# Sequence variants of a minibinder against a plasmid stabilization system protein

The target was a plasmid stabilization system protein from Gammaproteobacteria.

Target sequence: MPKVKVSKEAATELEEAAAWYEKEQVGLGSRLIDAFEHAIQLLREPNPPLTPVQGEAARLGGKKLILHRFPFSLITVQFDQTITVVAFAHHSRKPGYWKERINL

The site comprised a strand edge (Val4 to Val6), nearby Thr84, and two helical stretches (Lys8 to Lys23 and Gly29 to Arg44). Nonpolar residues, including Ala11, Leu14, Ala18, Ala19, Ile33, Phe36 and Ile40, lay among the acidic Glu15, Glu22, Asp34 and Glu37.

Starting binder sequence: EDIDFKPLLKLFRQVFKSMREMGVPPEHASFLFAIARQLVADPGVDFSKMTAREIVSVFIDLKKEGKSHDEILNELQRRLR

Computed backbone of the complex, before any changes:
Amino acid sequence: MPKVKVSKEAATELEEAAAWYEKEQVGLGSRLIDAFEHAIQLLREPNPPLTPVQGEAARLGGKKLILHRFPFSLITVQFDQTITVVAFAHHSRKPGYWKERINL
Amino acid sequence: EDIDFKPLLKLFRQVFKSMREMGVPPEHASFLFAIARQLVADPGVDFSKMTAREIVSVFIDLKKEGKSHDEILNELQRRLR
């Protein structure tokens, strides 16, 4: 079973998104947090629903898990037995804005 | 640099629950989440000392007194030692 870690940048993006959704509708930020945790659990399973990211970052092992009910993806890299979520990316953001995070 | 995310998510849920129960306006959520992240990152913090509801209550009281983010964080860290 791989270990799953979340970068400070991804955690900050989740915090901002959850706060934004909660302002839009009470309870919706909590639902976003629940969706994120479910995604983390899927990453721990033997065959997580990951697809390669677009562009150069795919060659560095960049992958994404697309959330079901929210317009966000978890951007991941794997090193050894550890999967790190490097971004919690809203689908409207510029593709690959997180790419410098993969090499760090 | 990586955050231990299990206790962070648990605290976020408890903070959301407490805010709803206490009628705390949702615009405080980002401030409370920043506080929660900083508390989880502090190895000297002992979460057995206060419930999430008590943490939210202290935040609201200090916010009403005009305290800054750092003042609120410092007071919560002091109480959770």

This 81-residue binder met the target strand with its N-terminal loop and the target helices with its first two helices. Each round compared a variant with its parent, the incumbent, which was the best design up to that point. All structures and binding effects were computed, and confirming them would take experiments.

## 1. I3V and A34S

Together, I3V and A34S were predicted to be neutral. In the binder's loop, valine kept the backbone hydrogen bond that Ile3 made with target Val6 but lost the packing against Ala11. On helix 2, Ser34 only grazed target Glu15, as alanine had. Binder Arg20 gained a salt bridge with target Glu22, but the starting design remained the incumbent.

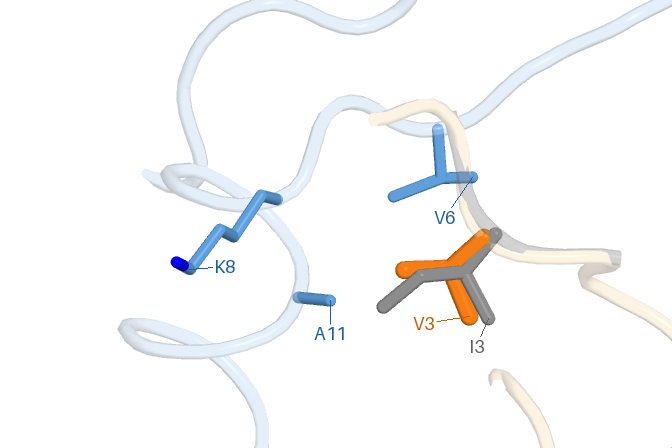
I3V is shown with target Val6, Lys8 and Ala11, with the old side chain gray, the new one orange and target residues blue. These views use one predicted model apiece and draw its polar contacts as dashes; the text follows the consensus of the predictions, so the two can differ.

## 2. R13M and A29M

The variant carrying R13M and A29M was predicted to bind worse. Arg13, on binder helix 1, had formed salt bridges with target Asp34 and Glu37, while Ala29 on helix 2 had rested against target Ala19. The variant could not be placed reliably. Methionine cannot replace the positive charge at 13 and may be too bulky at 29, so either mutation could have been responsible.

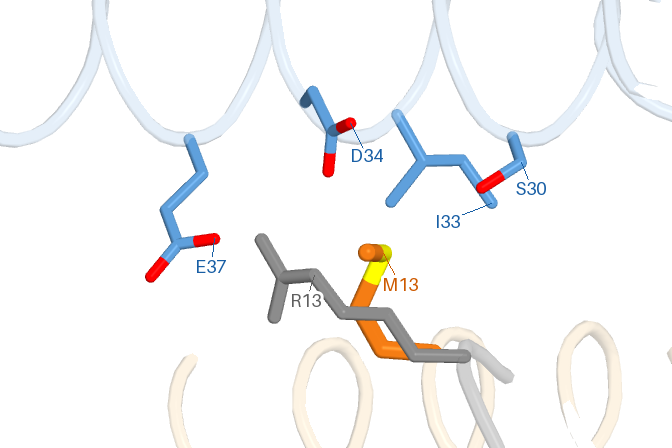
R13M is shown with target Ser30, Ile33, Asp34 and Glu37.

## 3. E1Y and F33K

E1Y with F33K came out behind in the prediction. The binder's terminal Glu1 had only brushed target Lys8, whereas Phe33 on helix 2 had packed against target Glu15, Ala18 and Ala19. The new binding arrangement was uncertain. A charged lysine would plausibly suit the two alanines poorly, although its effect could not be separated from that of the tyrosine.

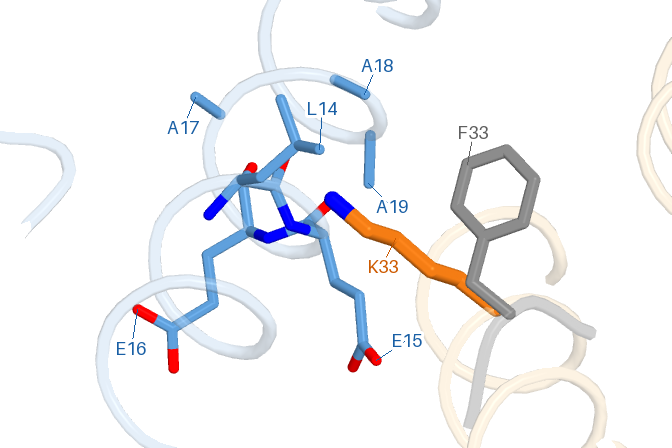
F33K, laid onto the earlier design's pose, is shown with target Leu14 through Ala19.

## 4. F33R

On its own, F33R was predicted to be deleterious. No dependable model of the complex emerged. Arginine might seem a natural partner for target Glu15, but the phenyl ring it replaced had also covered Ala18 and Ala19. The likely inference was that this patch needed nonpolar cover more than a complementary charge.

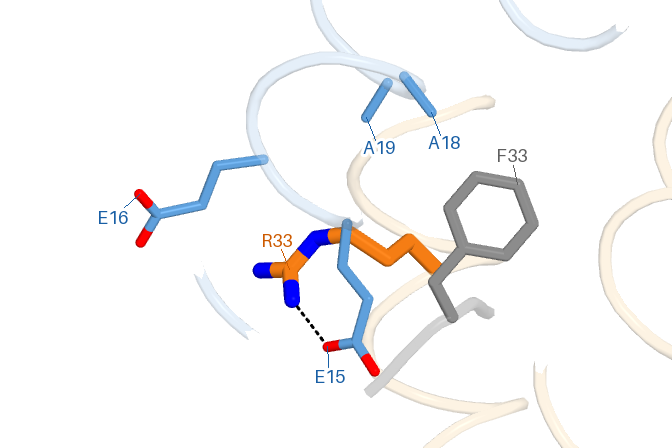
F33R is shown with target Glu15, Glu16, Ala18 and Ala19.

## 5. L9M and F16Q

Combining L9M and F16Q on binder helix 1 gave a design predicted to bind worse. Leu9 had lain against target Ile33 and Glu37, and the binder's Phe16 had spanned target Ala18, Glu22, Gly29 and Ser30. The variant's contacts could not be established. Small residues such as glycine and alanine leave room for a flat ring, which a flexible, polar glutamine may replace poorly, but L9M could also have contributed.

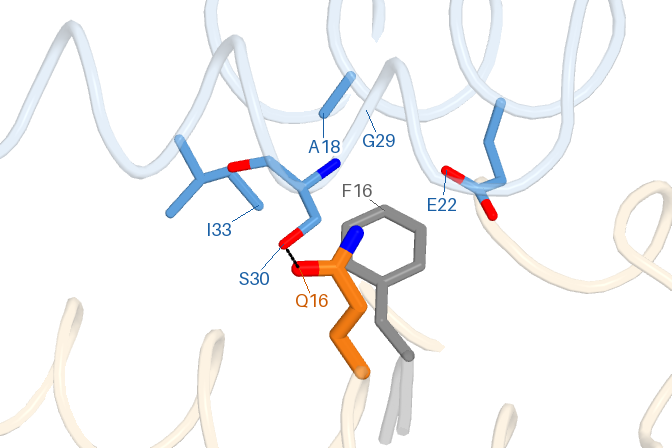
F16Q is shown with target Ala18, Glu22, Gly29, Ser30 and Ile33.

## 6. K6Q

K6Q left predicted binding about the same. Lys6 on binder helix 1 had made only glancing contact with target Arg44, and glutamine packed against that residue. Removing a positive charge beside an arginine is chemically reasonable, but this contact apparently mattered little, and the mutation was not kept.

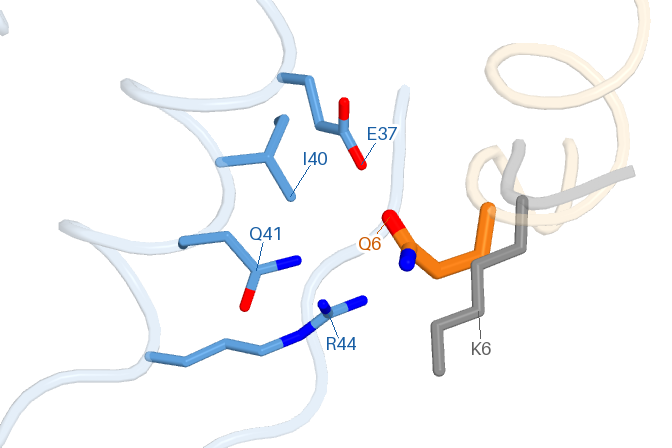
K6Q is shown with target Glu37, Ile40, Gln41 and Arg44.

## 7. F33L

With F33L, the design was predicted to bind far better. Leucine packed against the same target residues as phenylalanine (Glu15, Ala18 and Ala19), and binder Ser30 gained a hydrogen bond to target Lys23. These contacts hardly explained so large a change. Leucine, smaller than the ring and nonpolar unlike lysine or arginine, may have let the helices fit together more comfortably. This variant became the incumbent.

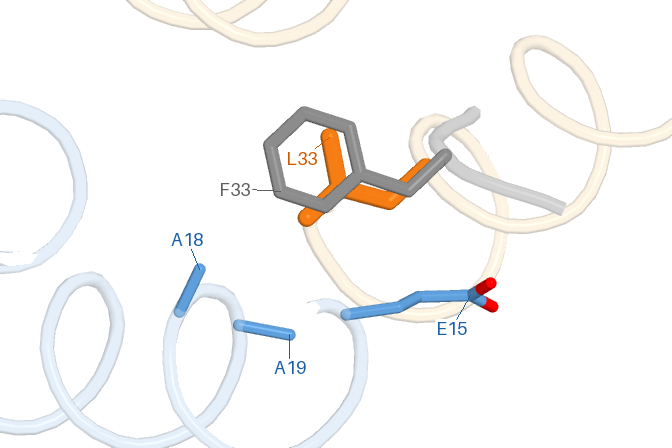
F33L is shown with target Glu15, Ala18 and Ala19.

## 8. I3V and F5P

The pair I3V and F5P came out ahead in the prediction. In the incumbent, Ile3 had packed against target Lys8 and Ala11, whereas valine packed against target Val6 and formed a backbone hydrogen bond with it. At the start of helix 1, proline retained the contacts of Phe5 with target Val6 and Ile40 and added Val4.

Elsewhere, binder Phe12 reached target Leu14, and binder Arg37 traded packing against target Glu15 for Ala11. Binder Glu1 lost a backbone hydrogen bond with target Lys8, and binder Asp2 lost a salt bridge with target Lys5. Proline restricts the backbone and may have steadied the junction of loop and helix, although neither mutation was tested alone. Both were carried forward with F33L.

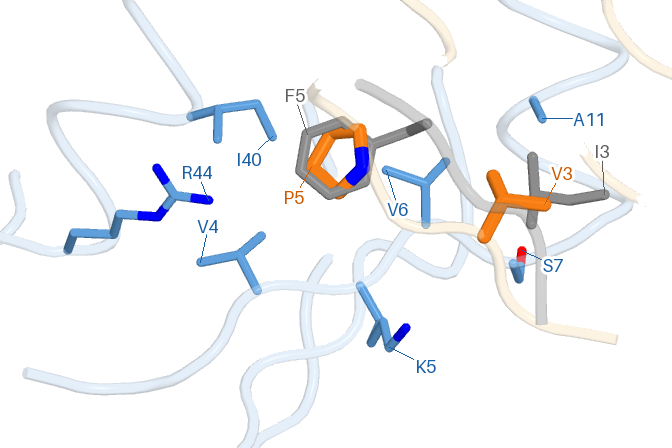
F5P and I3V are shown with target Val4 through Ser7, Ala11, Ile40 and Arg44.

## 9. E1W

E1W was predicted to be deleterious. At the binder's N-terminus, glutamate and tryptophan alike only skimmed target Val6, Ser7 and Lys8, so the contacts did not explain the result. The mutation may have left a large hydrophobic group exposed with nothing to pack against.

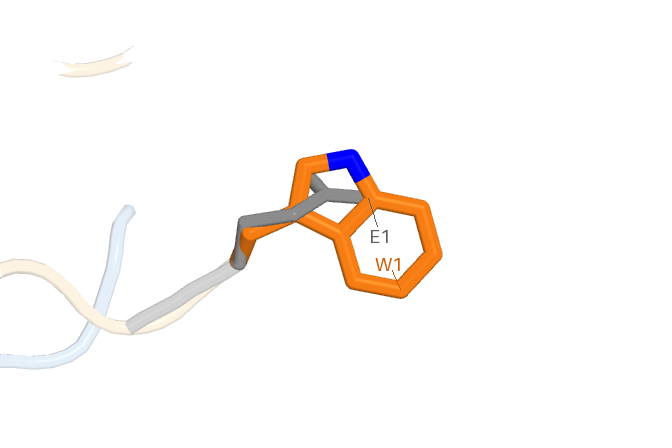
E1W is shown with no target residue close enough to be drawn.

## 10. D2F and A34S

D2F with A34S came out level with the incumbent in the prediction. In the binder's loop, Asp2 had packed against target Lys5, and phenylalanine extended this to Ser7 and Thr84. Binder position 34 stayed marginal to target Glu15. Binder Glu1 regained its backbone hydrogen bond with target Lys8, while binder Leu33 lost its packing against target Glu15. Neither mutation was retained.

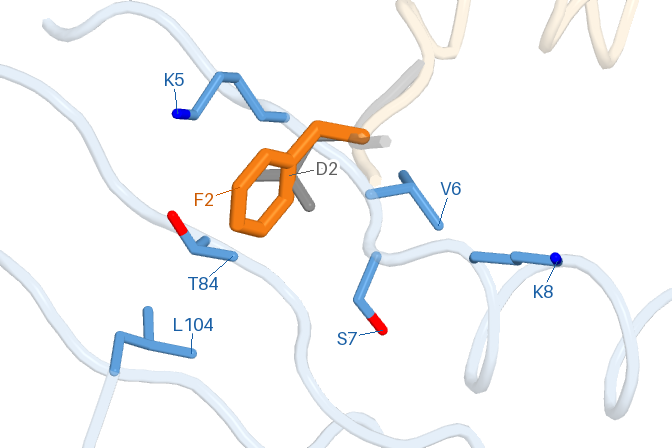
D2F is shown with target Lys5 through Lys8, Thr84 and Leu104.

## 11. F12Y

The predicted effect of F12Y was neutral. On binder helix 1, tyrosine preserved the ring's contacts with target Leu14, Glu15 and Ile33 and added a hydrogen bond to Glu15. Binder Phe16 gained target Ile33, and binder Arg37 shifted its packing from target Ala11 to Glu15. However, binder Leu33 lost target Ala18 and Ala19, which may have offset the gains, and Phe12 was kept.

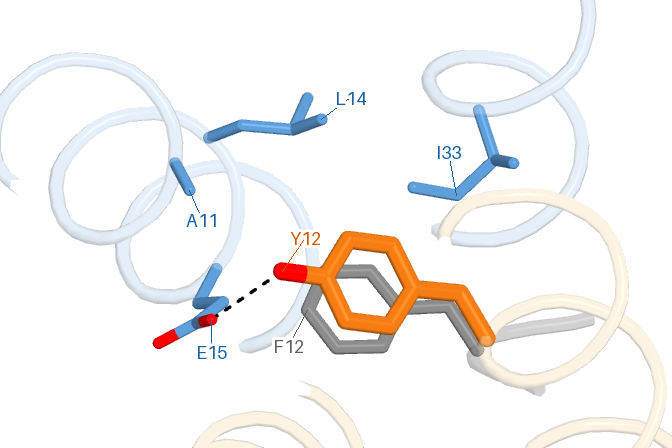
F12Y is shown with target Ala11, Leu14, Glu15 and Ile33.

## 12. A34S

A34S alone made no appreciable difference to predicted binding. Both small side chains on binder helix 2 scarcely reached target Glu15. The added hydroxyl found no hydrogen-bonding partner on the target, consistent with a position at the rim of the interface.

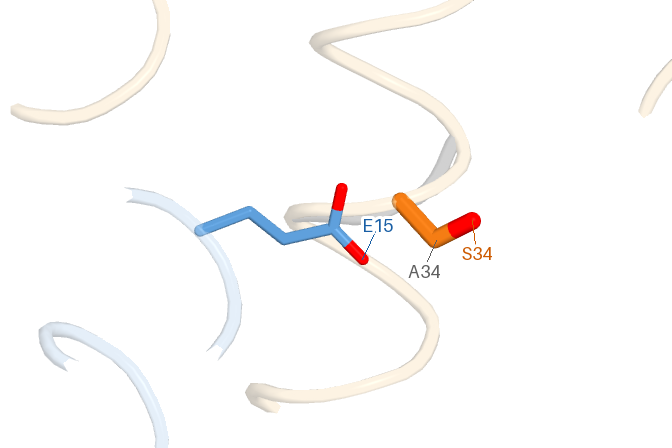
A34S is shown with target Glu15.

## 13. S30Q

The S30Q variant was predicted to bind about as well as the incumbent. Ser30 on binder helix 2 had lightly touched target Glu15 and Ala19, and the longer glutamine also brushed Lys23. None of these became a firm contact, suggesting that either polar residue could sit there with little consequence.

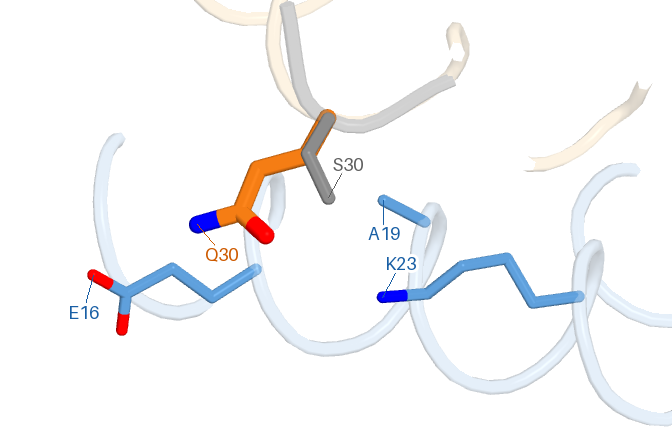
S30Q is shown with target Glu16, Ala19 and Lys23.

## 14. S30Q and A34S

In combination, S30Q and A34S were predicted to be neutral. Here binder Gln30 packed against target Glu16 and Ala19, going beyond the faint contacts of serine, while binder Ser34 stayed at the fringe of target Glu15. Closer contact along this edge of helix 2 seemed to add little, and the incumbent stood.

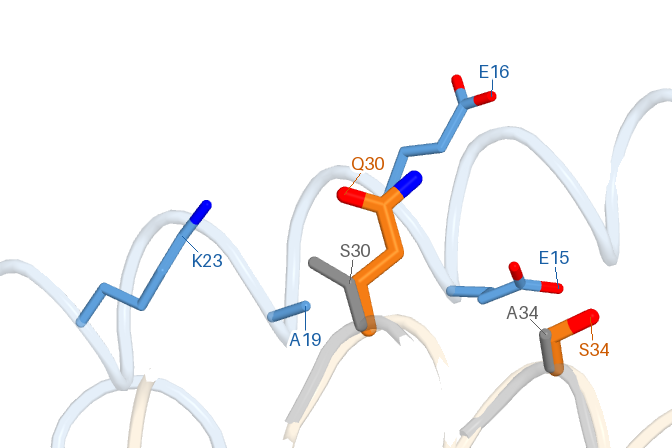
S30Q and A34S are shown with target Glu15, Glu16, Ala19 and Lys23.

## 15. L8V and A34L

The prediction put L8V with A34L behind the incumbent. Leu8 on binder helix 1 had grazed target Ala11 and Leu14, whereas valine made no consistent contact. Binder Leu34 engaged target Glu15 no more than alanine had.

Binder Pro5, Phe12 and Leu33 lost their packing against target Val4, Leu14 and Ala18, respectively, although binder Arg37 gained a hydrogen bond to target Thr12 and packing against Glu15. Valine favors helices less than leucine, and extra bulk at 34 could shift neighboring residues, so either mutation might have loosened the interface indirectly.

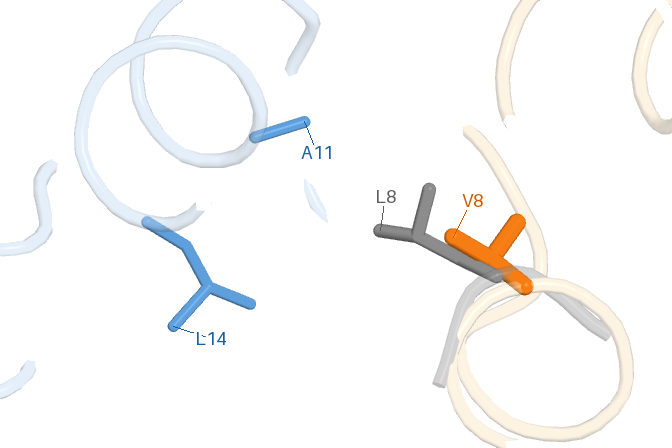
L8V is shown with target Ala11 and Leu14.

## 16. D2F

By itself, D2F was predicted to be neutral. Where aspartate had packed only against target Lys5, the ring also met Val6, Ser7 and Thr84, and binder Glu1 recovered its backbone hydrogen bond with target Lys8. Broader coverage of this largely polar surface was apparently of little value, and Asp2 was retained.

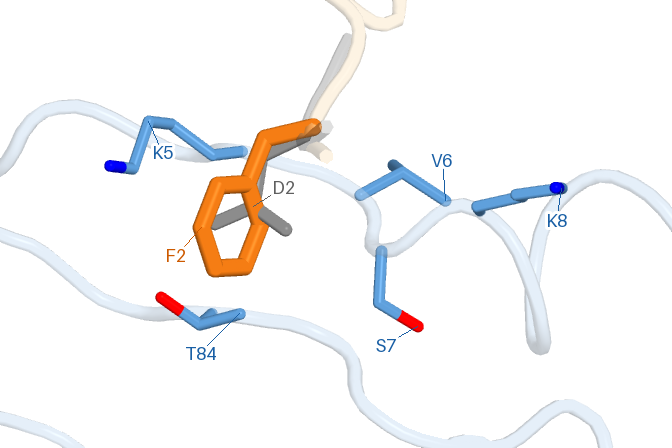
D2F is shown with target Lys5 through Lys8 and Thr84.

## 17. F16R

F16R was predicted to bind far worse. Binder Phe16 had lain across target Ala18, Glu22, Gly29 and Ser30, and with arginine the binder had no well-defined placement. Any attraction to target Glu22 presumably failed to repay the loss of a ring bridging both target helices. This agreed with the glutamine variant in round 5, but here the effect could be assigned to position 16 alone.

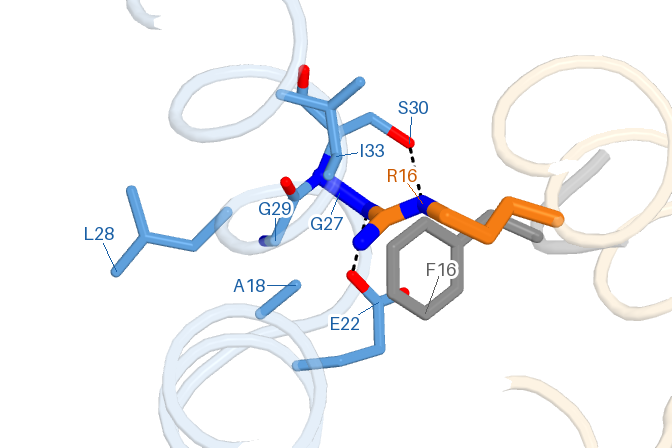
F16R is shown with target Ala18, Glu22, Gly27 through Ser30, and Ile33.

## 18. L9N and R20K

Predicted binding was essentially unchanged by L9N with R20K. On binder helix 1, asparagine kept the contacts of Leu9 with target Ile33 and Phe36 but lost Glu37. Binder Arg20 had formed a salt bridge with target Glu22, packed against Val26 and hydrogen-bonded to target Ser30, whereas lysine merely brushed Val26. The contacts did not explain why these losses were tolerated, and neither mutation was adopted.

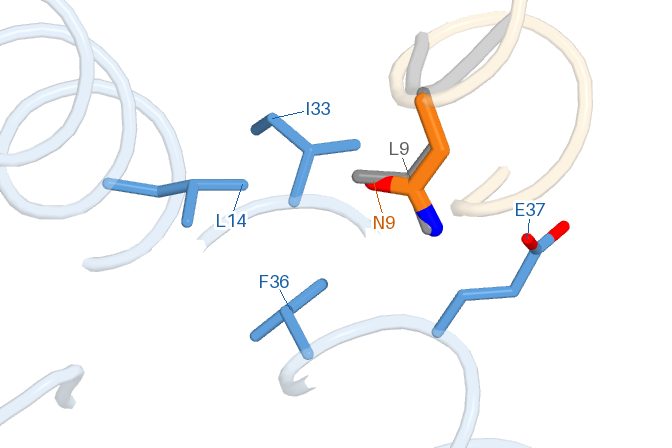
L9N is shown with target Leu14, Ile33, Phe36 and Glu37.

## 19. D2E

D2E came out even in the prediction. The longer acidic side chain still packed against target Lys5 and added a hydrogen bond to Thr84, while binder Glu1 regained its backbone hydrogen bond with target Lys8. Such bonds compete with water at an interface edge, which may explain their negligible effect.

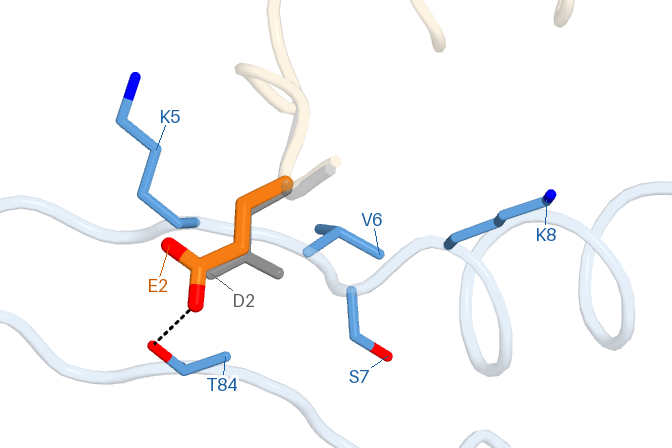
D2E is shown with target Lys5 through Lys8 and Thr84.

## Final design and preferences of the target

The best design was the round 8 variant, which carried I3V, F5P and F33L and was predicted to bind far better than the starting design. Its interface was modelled with confidence.

Final binder sequence: EDVDPKPLLKLFRQVFKSMREMGVPPEHASFLLAIARQLVADPGVDFSKMTAREIVSVFIDLKKEGKSHDEILNELQRRLR

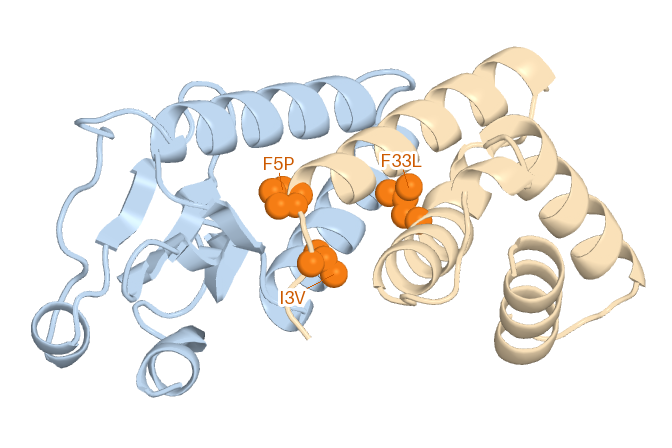
The final complex is shown with the target pale blue, the binder pale orange and the side chains changed by I3V, F5P and F33L as orange spheres.

The predictions favored nonpolar side chains over the small residues of the target helices. The clearest preferences were leucine at binder position 33, against target Ala18 and Ala19, and phenylalanine at 16, between target Ala18 and Gly29. Binder Val3 and Pro5 were favored as a pair along the strand around target Val6, and position 12 accepted either phenylalanine or tyrosine against target Leu14 and Ile33.

Around this center, binder Arg13 paired with target Asp34 and Glu37, binder Arg20 with target Glu22, and binder Arg37 with target Glu15. The predictions supported keeping binder Arg13 and the small Ala29, although these were tested only together. Binder Leu9 and Arg20 tolerated joint replacement, and Arg37 was never varied.

The predictions disfavored positive charge at binder positions 16 and 33 despite the nearby glutamates, as well as tryptophan at 1 and the combination of Val8 with Leu34. Extra peripheral contacts from positions 2, 6 and 30 brought no predicted advantage.